Student: The target is the sulfurtransferase complex subunit TusB from Kushneria.

Target sequence: MNTLHLVNRSPFATRILDELAAAVCEGDHVLLIEDGVYAACGTALSDFPKGIKLWALEEDCVSRGIVPSEFPKRVDMAGFVDLTARAHRCVSWF

Starting minibinder: SAVVIDTDRLKKEYSKLSPEEVIKRLEETYEAIEAKGPSKMARQIYEAAKKAVLDNPKDAAAIAPIIEIFKVFFQ

A model of the two together, with the target as the first chain:
Amino acid sequence: MNTLHLVNRSPFATRILDELAAAVCEGDHVLLIEDGVYAACGTALSDFPKGIKLWALEEDCVSRGIVPSEFPKRVDMAGFVDLTARAHRCVSWF
Amino acid sequence: SAVVIDTDRLKKEYSKLSPEEVIKRLEETYEAIEAKGPSKMARQIYEAAKKAVLDNPKDAAAIAPIIEIFKVFFQ
Repeated sequence: MNTLHLVNRSPFATRILDELAAAVCEGDHVLLIEDGVYAACGTALSDFPKGIKLWALEEDCVSRGIVPSEFPKRVDMAGFVDLTARAHRCVSWF
Repeated sequence: SAVVIDTDRLKKEYSKLSPEEVIKRLEETYEAIEAKGPSKMARQIYEAAKKAVLDNPKDAAAIAPIIEIFKVFFQ
């Protein structure tokens, strides 16, 4: 894993996914946290670049009533810690 | 806006610390956040990071990125 991108703002309130899509490179991971997990709803990710691994924090999905699905994949708090430990770099988008 | 966290550099710096020193830094950062206002998410991250060190003390430096993330998201 080269870069882990952390996104905590809703794609319905910002253009953050457009900016992120222009910045990601193949082999990067994206972790949606807090209001960023709303990107898992509807079609917000349907045009996102291929070759990017997408994750959502389970705890933030549960607290917002977001129904479990296979995409994006979920991680718990231990998985969050592990993703940050495996990355060569983290980029926080806010 | 975006903030870049150089996790390789942070892990290198923390590799010089004992597991006990890493936990102390995590606790100091968490206590500073709690003093400004309790957060369930901050507590959950703190507990997960501390458990990661206790489960694998020889790789304690692996949680250095979480300590920096605390500063970005909760302060």

Every structure and every effect on binding here is computed rather than measured. What happens when the binder's Ser1 changes to Trp?

Tutor: Predicted binding is weaker. Ser1, at the start of the binder's strand, rests against target Phe94 and shares a backbone hydrogen bond with it. Trp loses that bond and only grazes target Ser92 and Phe94. Binder Val72 gains contact with Phe94, but the bulky ring probably unsettles the strand's end.

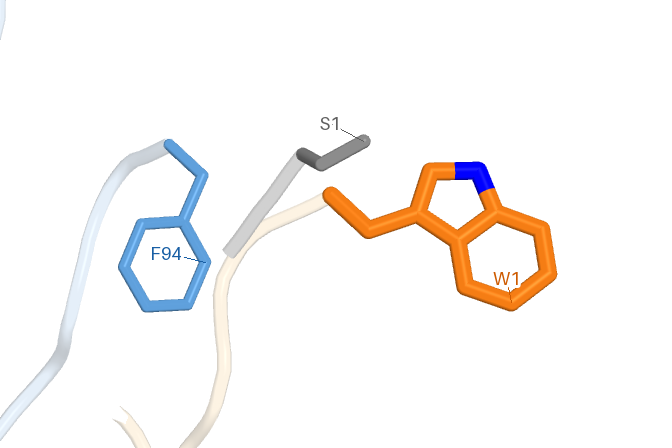
Ser1 to Trp near target Phe94, with the old side chain gray, the new one orange and target residues blue. Only one of the repeated predictions is pictured each time, with dashes for its possible hydrogen bonds; the discussion ignores those that don't recur across predictions.

Student: What about Thr7 to Ser, in the binder's first helix?

Tutor: This is expected to help, and the mutant becomes the running best. Thr hydrogen-bonds to the backbone of target Ala87, His88 and Arg89 and leans on Arg89 and Cys90. Ser keeps only the backbone-to-backbone bond with His88 and settles against that residue. A smaller, unbranched side chain may fit more easily here.

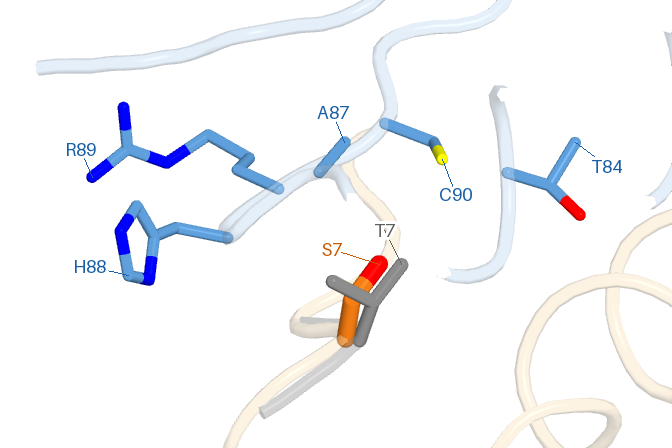
Thr7 to Ser beside target Ala87, His88, Arg89 and Cys90.

Student: And Ala62 to Gly, in the fourth helix?

Tutor: Predicted affinity is about the same, so Ala stays. Either residue merely brushes target Ala85, leaving little contact at stake.

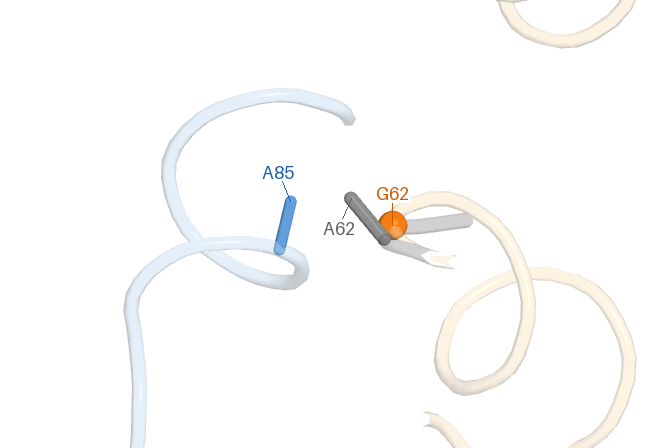
Ala62 to Gly near target Ala85.

Student: How does Ala49 to Trp, in the third helix, fare?

Tutor: Predicted affinity decreases sharply. Ala hardly reaches target Val81, whereas Trp presses against Val81 and Thr84. Binder Val4 gains contact with target Val91, but binder Ile66 loses Val81. The large ring may crowd a spot where the helices already fit closely.

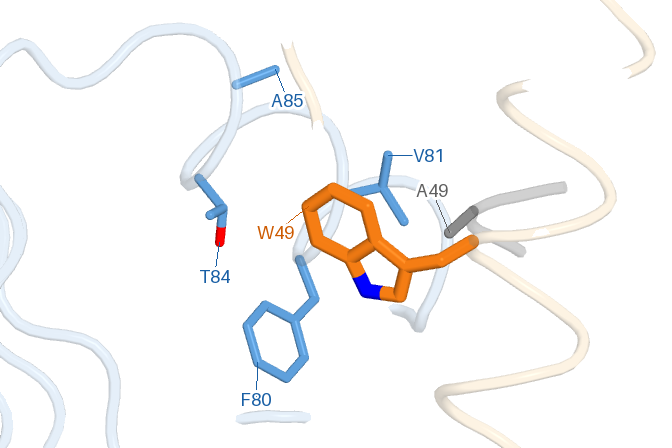
Ala49 to Trp with target Phe80, Val81, Thr84 and Ala85.

Student: What does Val3 to Ala do in the strand?

Tutor: It leaves predicted binding essentially unchanged, and Val stays. Contact with target Phe94 disappears, but the backbone hydrogen bond to target Ser92 survives, suggesting that strand pairing matters more here than the side chain.

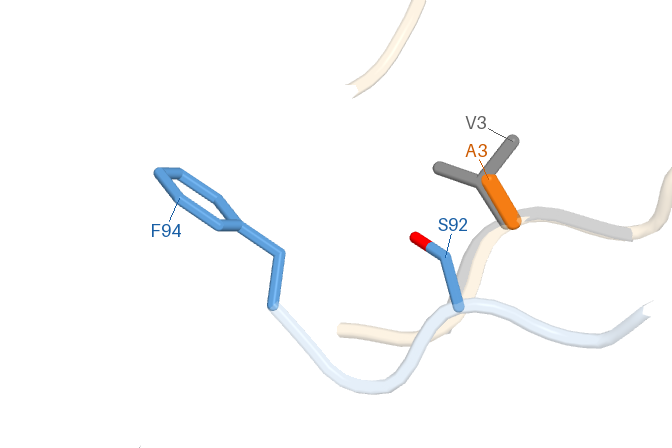
Val3 to Ala beside target Ser92 and Phe94.

Student: And Lys40 to His, in the third helix?

Tutor: No real difference is predicted, so Lys remains. Its positive charge forms a salt bridge with target Glu59, while His makes no lasting contact. The bridge apparently adds little, as is common where water competes for the charges.

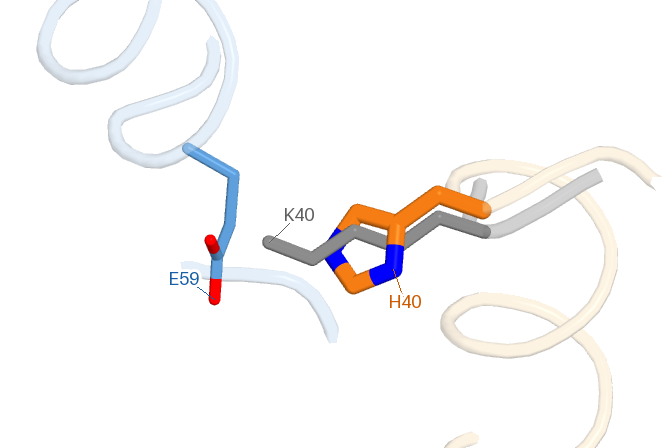
Lys40 to His near target Glu59.

Student: What comes of Pro65 to Ala, in the fourth helix?

Tutor: Predicted affinity holds level, and Pro is kept. Ala gives up the ring's contact with target Thr84, while binder Ala62 settles against target Ala85, perhaps compensating.

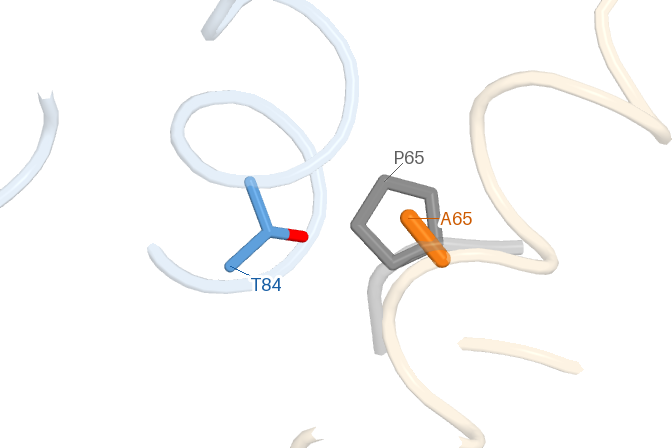
Pro65 to Ala beside target Thr84.

Student: Suppose the running best's Ser7 changes to Glu?

Tutor: That is expected to hurt. Glu keeps the backbone bond and contact with target His88 and also reaches Ala87, Arg89 and Cys90, while binder Ile66 loses target Phe80. Both Thr and Glu touch more of the target than Ser yet fare worse, which suggests a preference for a small residue.

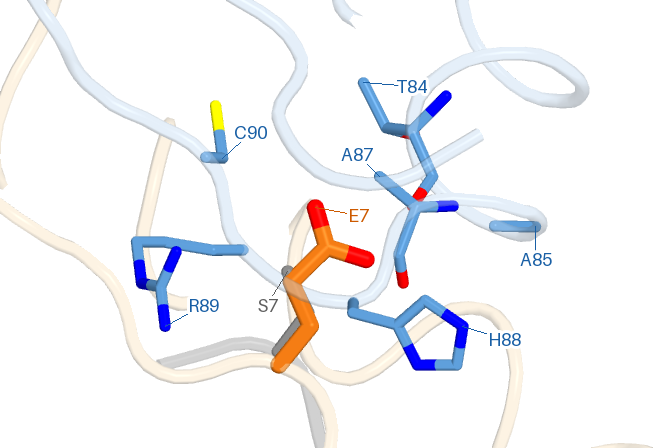
Ser7 to Glu with target Ala87, His88, Arg89 and Cys90.

Student: What about its neighbor, Asp8 to Asn?

Tutor: This mutant has weaker predicted binding. Asp holds target His88 through a backbone hydrogen bond and a further hydrogen bond. Asn still lies against His88 but loses both. Since the two are similar in shape, Asp's negative charge may be what suits the histidine.

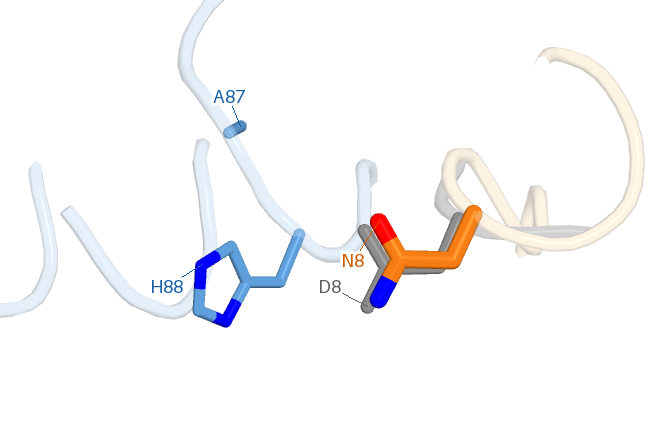
Asp8 to Asn beside target Ala87 and His88.

Student: And Gln44 to Asn, in the third helix?

Tutor: Predicted binding hardly moves, so Gln stays. Both touch target Met77, and Asn also contacts and hydrogen-bonds to target Glu59. The new bond may only repay the cost of displacing water.

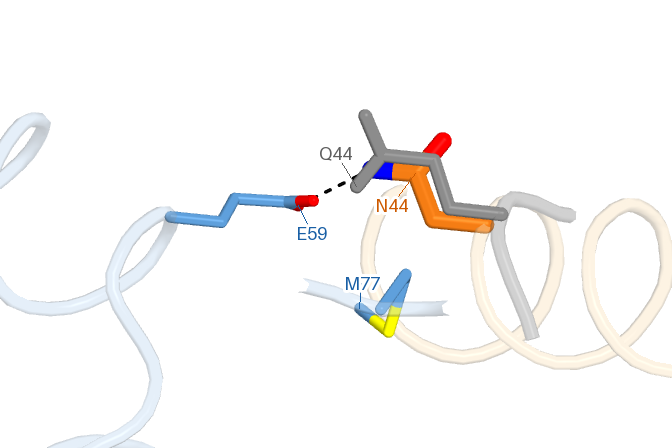
Gln44 to Asn with target Glu59 and Met77.

Student: How about Val72 to Ser, in the fourth helix?

Tutor: The change is expected to be neutral and is not kept. Val only skims target Ser92, and Ser has no persistent contact. Binder Ile66 also loses target Val81, without evident cost, so that loss alone probably cannot explain the result for Ala49 to Trp.

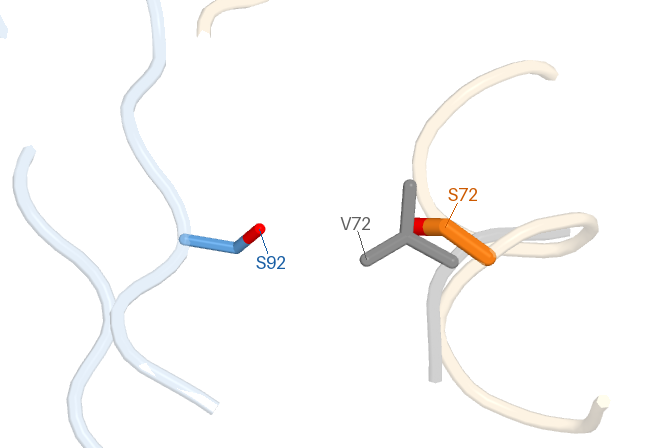
Val72 to Ser near target Ser92.

Student: What happens with Phe73 to Leu, next door?

Tutor: Predicted affinity increases, and Leu73 joins Ser7 in the running best. Phe touches target Leu6, Asn8 and Ile33, whereas Leu retains only Ile33. The contacts alone do not explain the gain, though a smaller hydrophobic side chain might sit with less strain.

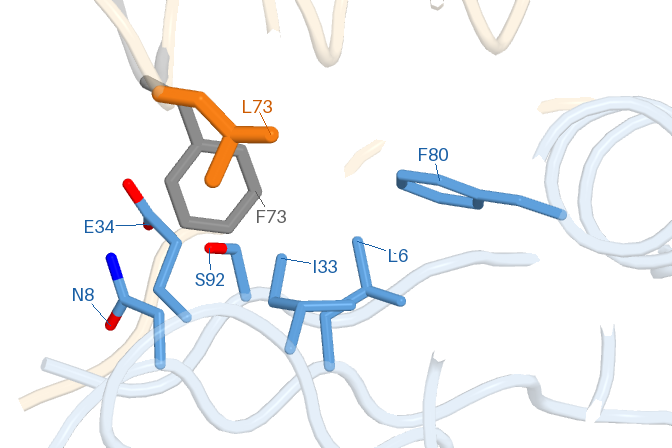
Phe73 to Leu among target residues including Leu6, Asn8 and Ile33.

Student: And Ile69 to Val, in the same helix?

Tutor: Predicted binding is comparable, so Ile remains. Ile lies against target Leu6, Thr84 and Cys90. Val keeps Leu6 and trades the others for Phe80, while binder Val4 loses target Arg89. This largely hydrophobic patch seems to accept either branched residue.

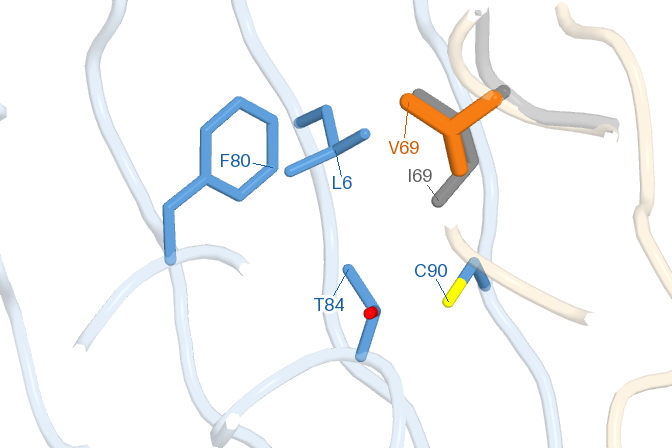
Ile69 to Val with target Leu6, Phe80, Thr84 and Cys90.

Student: Back in the third helix, what does Ala49 to Tyr do?

Tutor: It is expected to hurt. Unlike Ala, Tyr lies firmly against target Phe80 and Val81 and hydrogen-bonds to Thr84. Binder Met41 and Leu73 gain target Leu57 and Asn8, respectively, but binder Gln44 and Pro65 lose target Met77 and Thr84. As with Trp, making room for a ring appears to shift the surrounding interface.

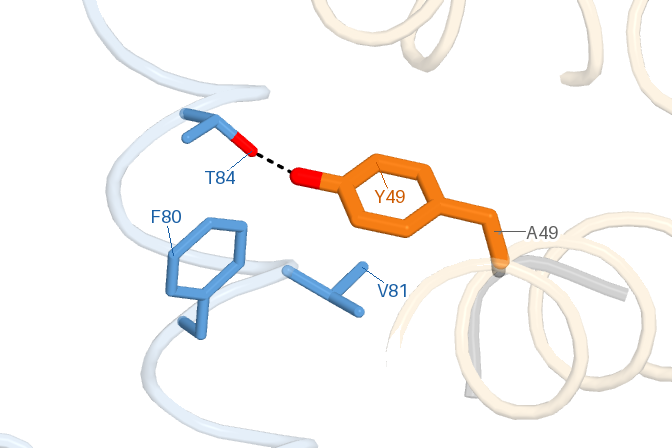
Ala49 to Tyr beside target Phe80, Val81 and Thr84.

Student: How does Ile69 to Tyr compare with the running best?

Tutor: Predicted affinity decreases. Tyr keeps target Leu6 and reaches Ile33, Phe80 and Ser92, but leaves Thr84 and Cys90. Val loses those two without penalty, so Tyr's bulk or polar hydroxyl is the likelier cause.

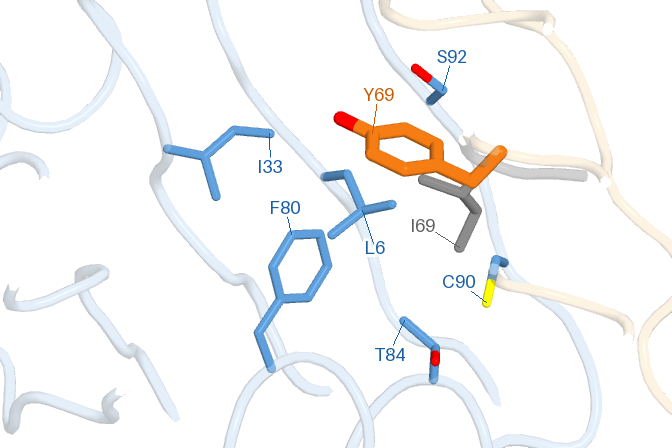
Ile69 to Tyr with target Leu6, Ile33, Phe80, Thr84, Cys90 and Ser92.

Student: And Phe70 to Met, also in the fourth helix?

Tutor: Predicted binding is stronger, making this mutant the running best. Neither residue touches the target consistently, so the contacts offer no explanation. Flexible Met might improve packing within the binder.

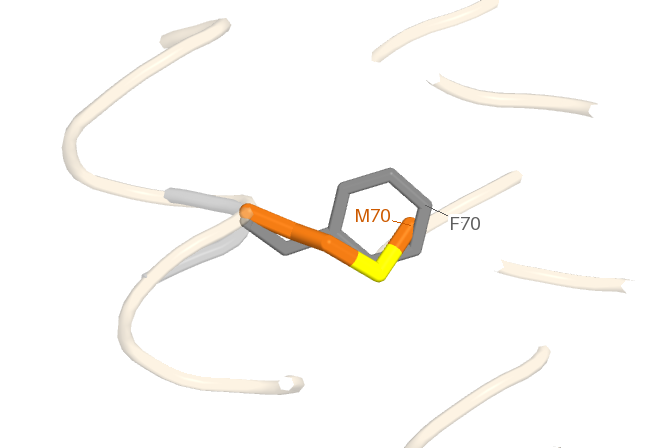
Phe70 to Met, with no target residue close enough to be drawn.

Student: Which design is best overall?

Tutor: The one combining Thr7 to Ser, Phe73 to Leu and Phe70 to Met. Its predicted binding is far stronger than the starting design's, and its interface is modelled with confidence.

Final sequence: SAVVIDSDRLKKEYSKLSPEEVIKRLEETYEAIEAKGPSKMARQIYEAAKKAVLDNPKDAAAIAPIIEIMKVLFQ

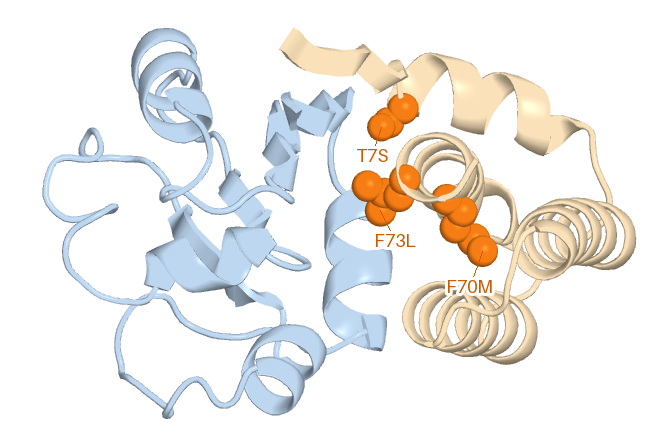
The final complex, with the target pale blue, the binder pale orange and side chains that differ from the start as orange spheres.

Student: What does this target want from a binder?

Tutor: The predictions favor a strand whose Ser1, Val3 and Ile5 pair through their backbones with target Phe94, Ser92 and Cys90. Just beyond it, they favor a small Ser7 and a charged Asp8 against target His88, while binder Lys11 hydrogen-bonds to the backbone of target Ala85 and Ala87.

The third and fourth helices supply a mostly hydrophobic face. Binder Met41, Gln44, Ile45 and Ala48 surround target Met77, and binder Ile66 covers target Phe80 and Val81. Moderate aliphatic side chains are preferred nearby: Ile or Val at binder position 69 against target Leu6, and Leu at 73 against target Ile33. Met is favored over Phe at 70, away from direct contact.

In the binder, the predictions argue against Trp at 1, Glu at 7, Asn at 8, large rings at 49 and Tyr at 69. They favor side chains that fit the available space, even when larger ones touch more of the target.